The target is an Hpt (histidine phosphotransfer) domain-containing protein from Acidobacteriota. The site is a patch formed by two helices and their adjoining loops, and the binder is a nanobody. All structures and binding outcomes here are computed predictions, and none has been measured experimentally.

Target sequence: MGTPQQAMAEALDRLWKQHHPQIVERVSQIESATRALQANELSKDQQGQANAAAHKLAGVLGTFGLTKGTVLAREAELLYAGDAEPDPGSVPRLHEIASELKVLVSSRK

Starting nanobody, numbered sequentially rather than by an antibody scheme: QVQLVESGGGLVQAGGSLRLSCAASGFTISGAYSAWYRQAPGKEREWVAAIAGSGGTTKYADSVKGRFTISRDNAKNTVYLQMNSLKPEDTAVYYCYVYAGSGYWGQGTQVTVSA

Folding the sequences together gives this model.
């Protein structure tokens, strides 16, 4: 029978599979907001949704030990925080964040 | 293959003008977000100007407003930065960034403004 470490790993894997569609959607929300920002079409509602998605993503990726993902998500959270639209100079970094998050999320299976 | 090539940099006296070009190949810049960045020695790369993918709305860093103009020529697949009233503090390597499905950076062009 499995050790406590094996039981924990199996529980985390089951939770990952359960949460994976939401995790993918939250990364997509960050990227969609960035595309809207670069098109000068980012609404306050979409910005708030991207901020919330990044916040929730940072929390959930930390639970699964994806520390680099947590750091990236926190950076996106800060860039989309508040009422002020992100500086257009943030667009390349936000796209890099989304791209790296996509890789991290797909790599875990 | 996808490539961005900056050109038009050089040495110019303060008060002078330069026009930078960023020619794209392997993809079309029509509708693509484009921006210029610069990096002075010992400093972090900083954003200078951007032109939105749709509508062509432009935005500028405070340090260059009224002096620099970003534009896009879809027929030539090229983004421009017109730099007027140049100052020594504008001295930097200038980089083009274009987002078209992915983000692409040019290799940079040196601008040196002498007193």
């Amino acid at each position: 029978m499995g050790t406590p470490q094996q039981a924990m790993a199996e529980a985390l894997d089951r939770l990952w599979k359960q949460h994976h569609p939401q995790i993918v959607e939250r990364v997509s929300q960050i990227e969609s907001a960035t595309r809207a920002l670069q098109a000068n079409e980012l609404s306050k509602d979409q910005q708030g949704q991207a901020n919330a998605a990044a916040h929730k993503l940072a929390g959930v990726l930390g639970t699964f030990g994806l520390t680099k993902g947590t750091v990236l998500a926190r950076e996106a959270e800060l860039l989309y925080a508040g009422d002020a639209e992100p500086d257009p100079g943030s667009v390349p970094r936000l796209h890099e964040i989304a791209s790296e998050l996509k890789v991290l999320v797909s790599s875990r299976k | 293959q996808v490539q961005l090539v900056e050109s038009g940099g050089g040495l110019v006296q303060a008060g002078g003008s330069l026009r930078l070009s960023c020619a794209a190949s392997g993809f079309t810049i029509s509708g693509a977000y484009s921006a210029w960045y610069r990096q002075a020695p010992g400093k972090e790369r900083e954003w200078v100007a951007a032109i939105a993918g749709s509508g062509g709305t432009t935005k500028y860093a405070d340090s260059v407003k009224g002096r620099f103009t970003i534009s896009r020529d879809n027929a030539k697949n090229t983004v421009y930065l017109q730099m007027n009233s140049l100052k020594p503090e504008d001295t930097a390597v200038y980089y083009c960034y274009v987002y078209a499905g992915s983000g692409y950076w040019g290799q940079g062009t040196q601008v040196t403004v002498s007193a």

One side of the target's site runs from Leu37 to Glu41, and the other includes Glu85, Asp87, Pro88, Gly89, Val91, Pro92 and His95. The nanobody's CDR2 loop meets the first side, while Tyr33 in CDR1 spans both. Framework residues Tyr37, Trp47 and Trp105 join CDR3 in covering the second. Each variant is compared with its parent, the best design up to that point.

My guess from the modelling is that Tyr99Leu strengthens binding. In CDR3, tyrosine rests against the target's His95; leucine keeps that contact and adds Gln38, although the binder's Thr57 stops packing against the target's Asn40. A compact, branched side chain may fit better between the two helices. This variant becomes the parent.

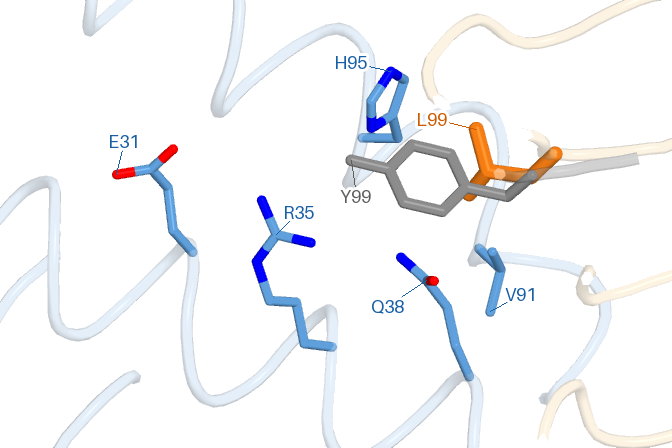
Tyr99Leu, with the old side chain in gray, the new one in orange, and target residues including Gln38, Val91 and His95 in blue. Each close-up shows one of several predicted models, with close polar atoms joined by dashes; the description keeps to bonds found in a majority of the models.

For the Leu99Asn variant, we'd expect binding to be far weaker than the parent's. Leucine touches the target's Gln38 and His95, whereas with asparagine the binder cannot be placed reliably. The two side chains are similar in size, which suggests that nonpolar surface matters here. Leu99 stays.

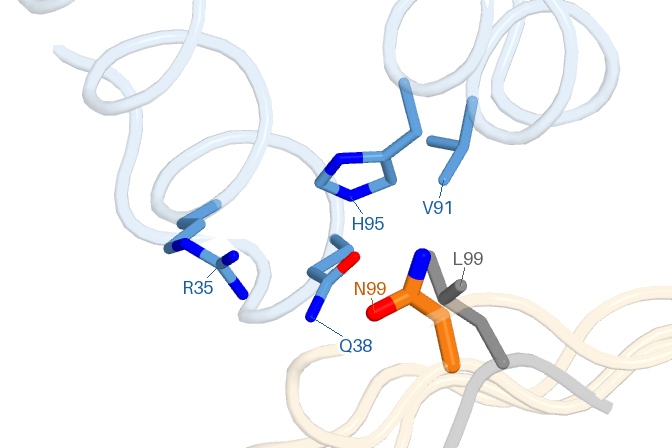
Leu99Asn beside target residues Arg35, Gln38, Val91 and His95.

The next change is Tyr97Leu, and its predicted effect is a much looser hold. The tyrosine, in CDR3, lies against the target's Pro92, and without it no dependable arrangement emerges. Aromatic rings often stack well on proline, which leucine may be unable to imitate. The parent keeps Tyr97.

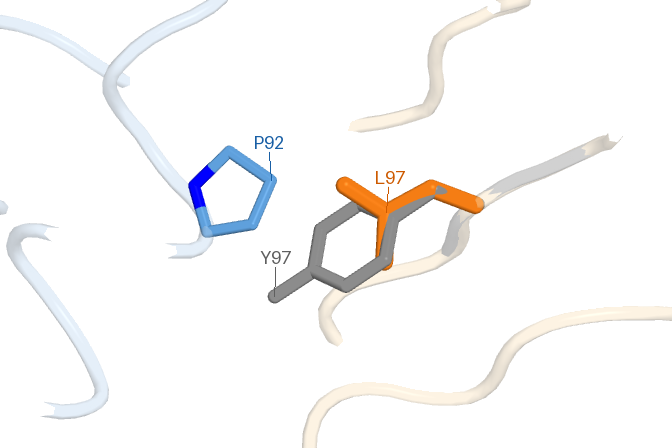
Tyr97Leu near target Pro92, with the variant superimposed on the parent's pose.

For the Gly103Tyr variant, the interface is predicted to bind far worse. This CDR3 glycine only grazes the target's His95, and the variant's placement is too uncertain for contacts to explain the loss. The loop may need glycine's flexibility or small size, and Gly103 remains.

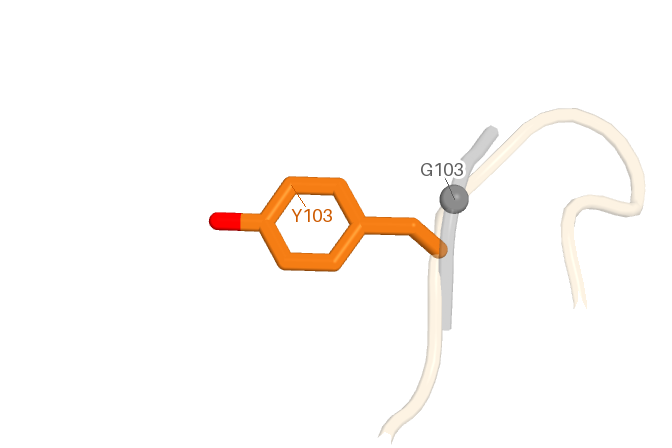
Gly103Tyr, with no target residue near enough to draw.

Put simply, Tyr33Phe is expected to make this binder stick more tightly. Removing the hydroxyl gives up a hydrogen bond to the backbone of the target's Pro88, but the ring now packs against that proline as well as Gln38 and Val91. Meanwhile, the binder's Thr57 trades a hydrogen bond with the target's Asn40 for packing. A fully nonpolar ring seems to suit the proline and valine, and Phe33 joins Leu99 in the parent.

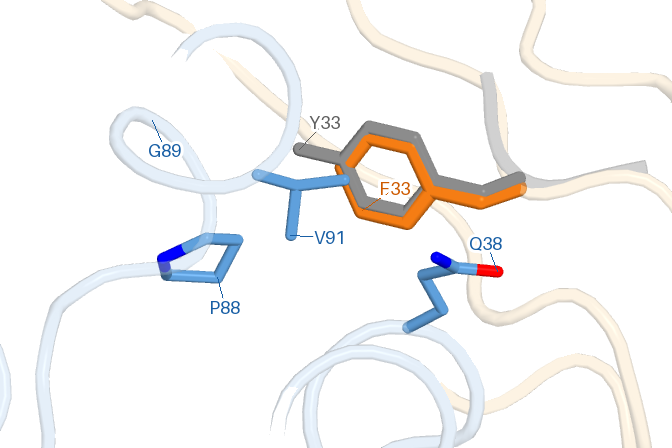
Tyr33Phe among target residues Gln38, Pro88, Gly89 and Val91.

With Ala52Met, the modelled hold tightens greatly. Alanine in CDR2 reaches only the target's Ala39, whereas methionine lies against Gln38, Asn40 and Pro88. Its long, flexible side chain probably helps by bridging the two sides of the site. Nearby, the binder's Ser54 gains contact with Ala39, while its Ala50 and Thr57 stop packing against Pro88 and Asn40, respectively. Met52 is carried forward.

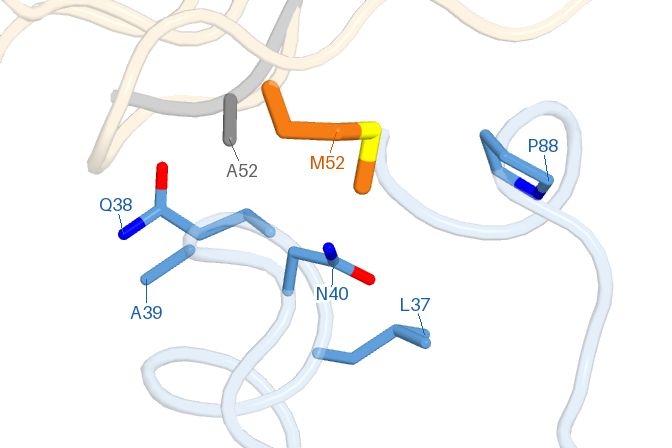
Ala52Met with target residues Leu37 through Asn40 and Pro88.

Going by the prediction, Met52His weakens binding. Histidine keeps methionine's packing partners, adds the target's Ala39, and hydrogen-bonds to the backbone of Leu37, Gln38 and Asn40. However, the salt bridge from the binder's Lys59 to the target's Glu85 disappears. Burying a polar ring may also cost more than the new bonds repay, so extra contacts need not mean improvement. Met52 stays.

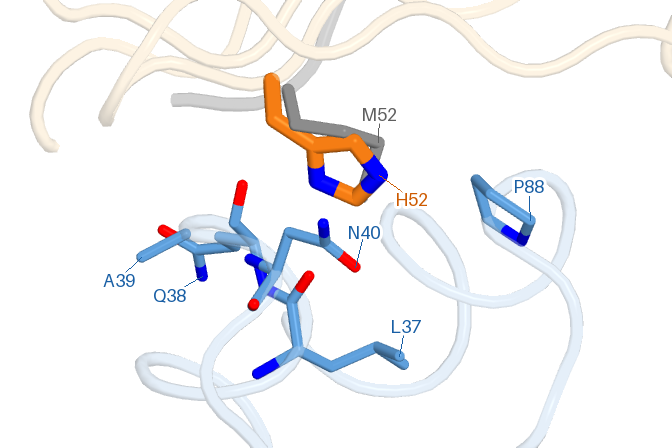
Met52His with target residues Leu37 through Asn40 and Pro88.

For Thr57Gln, we'd expect binding on par with the parent's. Threonine in CDR2 only brushes the target's Asn40, while the longer glutamine hydrogen-bonds to it. The binder's Lys59 again loses its salt bridge, so gain and loss may cancel. The replacement is not kept.

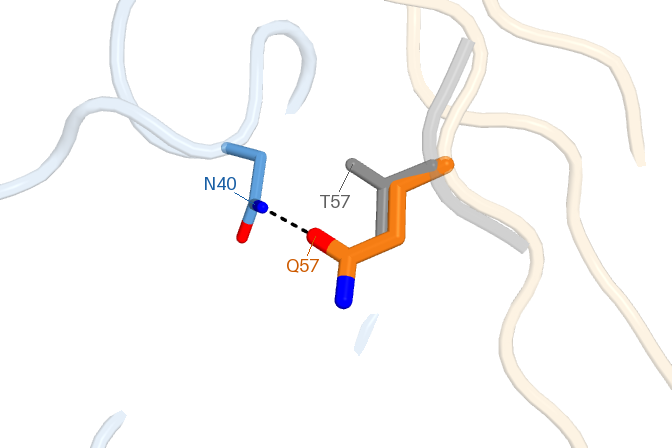
Thr57Gln beside target Asn40.

The change Phe33Met gives a looser predicted hold. Methionine touches the same target residues as phenylalanine, namely Gln38, Pro88 and Val91, so the contacts alone don't explain the result. A flat, rigid ring may fill the space better than a flexible chain. Phe33 remains.

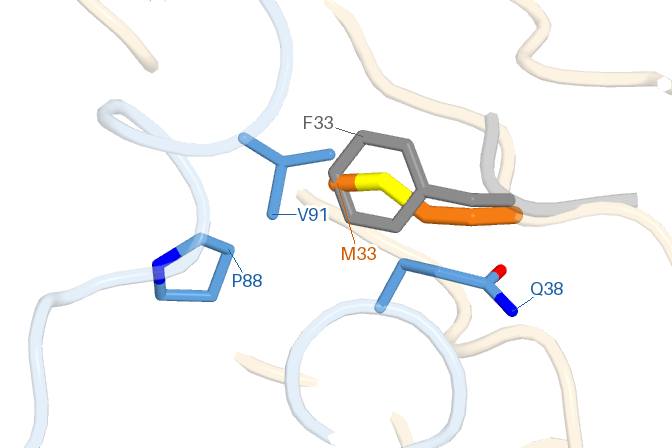
Phe33Met among target residues Gln38, Pro88 and Val91.

For the Tyr97Val variant, the modelled interface binds worse. Valine scarcely reaches the target's Pro92, on which tyrosine rests. The binder's Tyr37 also loses its packing with Pro92, and its Leu99 loses the target's His95. Together with the leucine variant, this suggests that the ring both covers the proline and steadies neighbouring contacts. Tyr97 is retained.

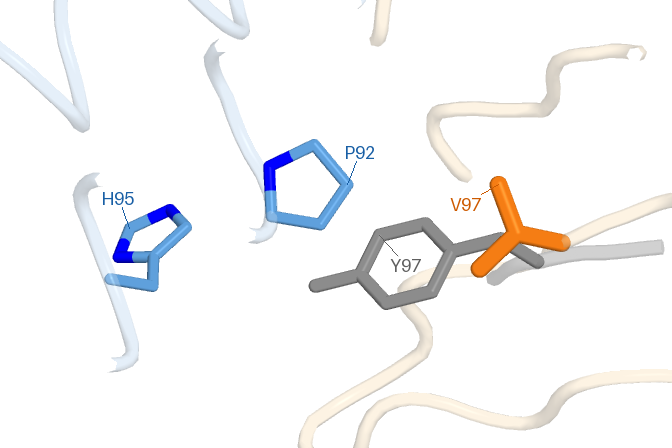
Tyr97Val near target residues Pro92 and His95.

In short, Phe33Leu is predicted to make the binder stick far less tightly. Leucine keeps the target's Gln38 but loses Pro88 and Val91, so it no longer spans the site. The binder's Gly53 also loses its backbone hydrogen bond to Gln38. Renewed contact between the binder's Ala50 and Pro88 apparently cannot compensate, and the parent stands.

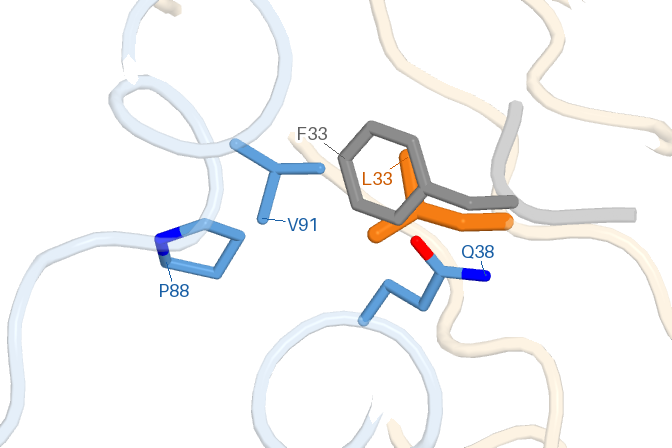
Phe33Leu with target residues Gln38, Pro88 and Val91.

With Lys59Leu, the computed hold loosens sharply. This CDR2 lysine hydrogen-bonds to the target's Asn40, pairs with Glu85 and lies against Pro88. In the variant, the binder sits differently, with leucine against the target's Thr67 and Val71. Since Thr57Gln loses the salt bridge at no net cost, lysine's value probably lies in its combined contacts. Lys59 stays.

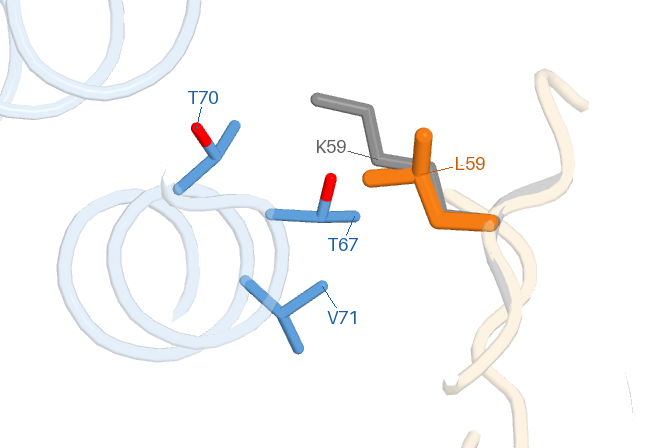
Lys59Leu near target residues Thr67, Thr70 and Val71, with the parent superimposed on the variant's pose.

My reading of the prediction is that Phe33Asn greatly weakens binding. The ring's contacts with the target's Gln38, Pro88 and Val91 vanish, and the binder shifts, leaving asparagine just within reach of the target's Glu75 and Leu78. A small polar group seems unable to anchor the original arrangement. The variant is dropped.

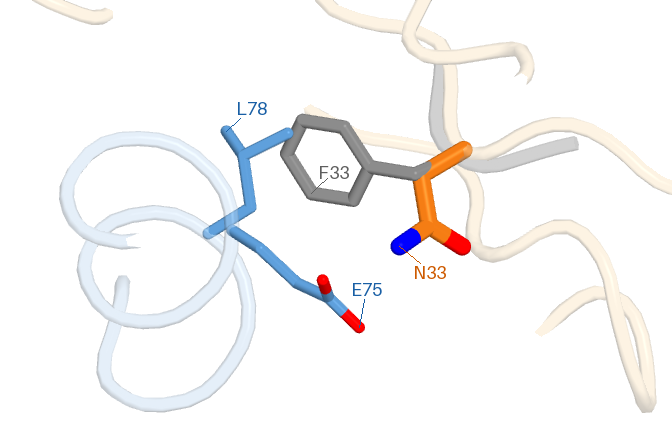
Phe33Asn near target residues Glu75 and Leu78, with the parent superimposed on the variant's pose.

For Gly53Met, we'd expect binding about equal to the parent's. This CDR2 position keeps its backbone-to-backbone hydrogen bond with the target's Gln38, and the new side chain adds packing against Gln38 and Ala39. The binder's Lys59 loses its salt bridge, perhaps offsetting the gain. The parent keeps glycine.

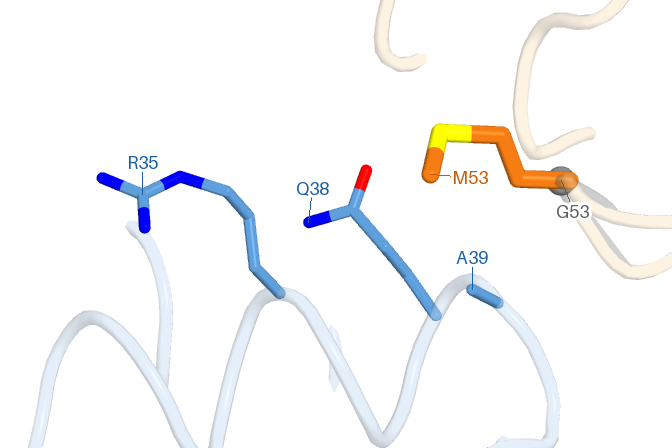
Gly53Met beside target residues Arg35, Gln38 and Ala39.

The next change is Met52Leu, and its computed effect is a looser hold. Leucine still meets the target's Gln38, Asn40 and Pro88, but the binder's Ser54 loses its contact with Ala39 and its hydrogen bond to Glu41. The shorter, branched side chain may seat CDR2 less favorably. Met52 remains.

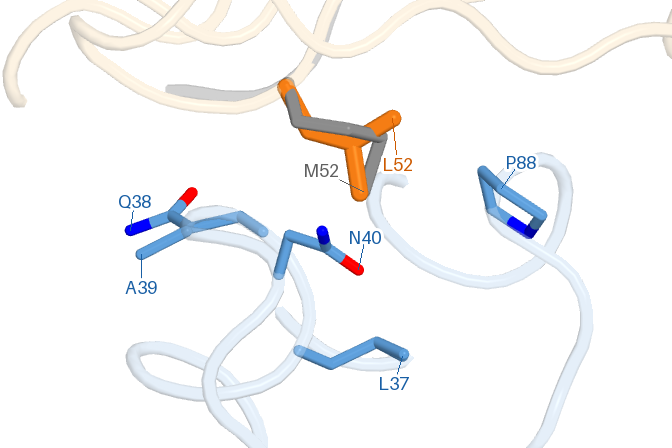
Met52Leu with target residues Leu37 through Asn40 and Pro88.

For the Phe33Asp variant, the interface is expected to bind far worse. Phenylalanine nestles against the target's Gln38, Pro88 and Val91, whereas aspartate yields no trustworthy placement. Burying a negative charge on that largely nonpolar surface is probably costly. The parent is unchanged.

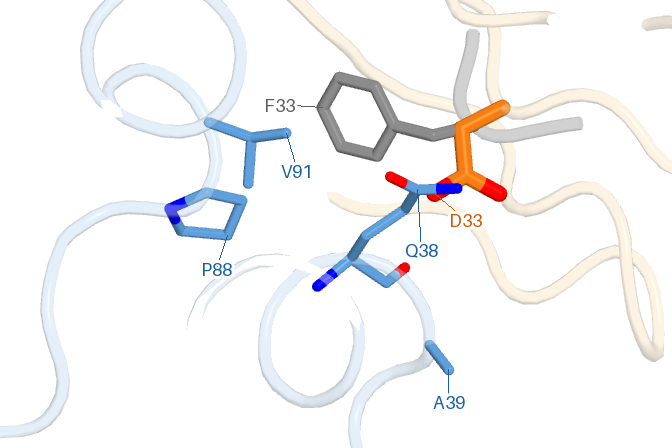
Phe33Asp with target residues Gln38, Ala39, Pro88 and Val91.

The best design overall combines Tyr33Phe, Ala52Met and Tyr99Leu. It is predicted to bind far better than the starting nanobody, and its interface is modelled with confidence.

Final sequence: QVQLVESGGGLVQAGGSLRLSCAASGFTISGAFSAWYRQAPGKEREWVAAIMGSGGTTKYADSVKGRFTISRDNAKNTVYLQMNSLKPEDTAVYYCYVLAGSGYWGQGTQVTVSA

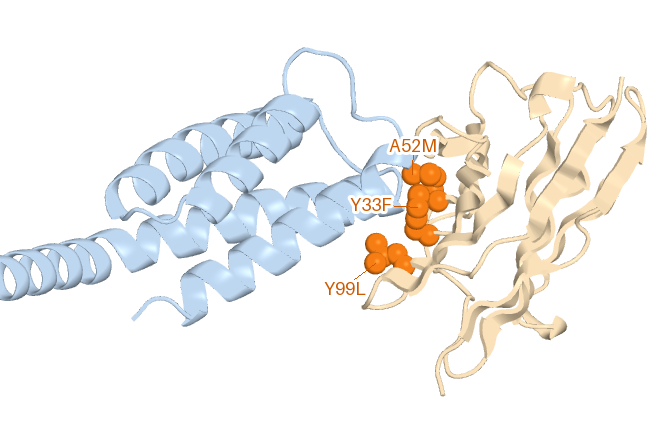
The whole final complex, with the target in pale blue, the binder in pale orange, and side chains that differ from the start as orange spheres.

Against this target, the predictions favor a binder with well-fitted nonpolar side chains. Position 33 does best with phenylalanine across the target's Gln38, Pro88 and Val91, position 52 with methionine linking Gln38 and Asn40 to Pro88, and position 99 with leucine between Gln38 and His95. They also favor keeping the binder's aromatic Tyr97 on Pro92 and its long, charged Lys59 beside Asn40, Glu85 and Pro88. The framework aromatics Tyr37, Trp47 and Trp105, never varied here, complete the interface along with hydrogen bonds from the binder's Gly53 and Ser54.

Larger side chains tried at binder positions 53 and 57 bring no predicted gain. The predictions argue against losing the ring at 33 or 97, and against histidine or leucine at 52, leucine at 59, a small polar residue at 99, or a bulky ring in place of Gly103.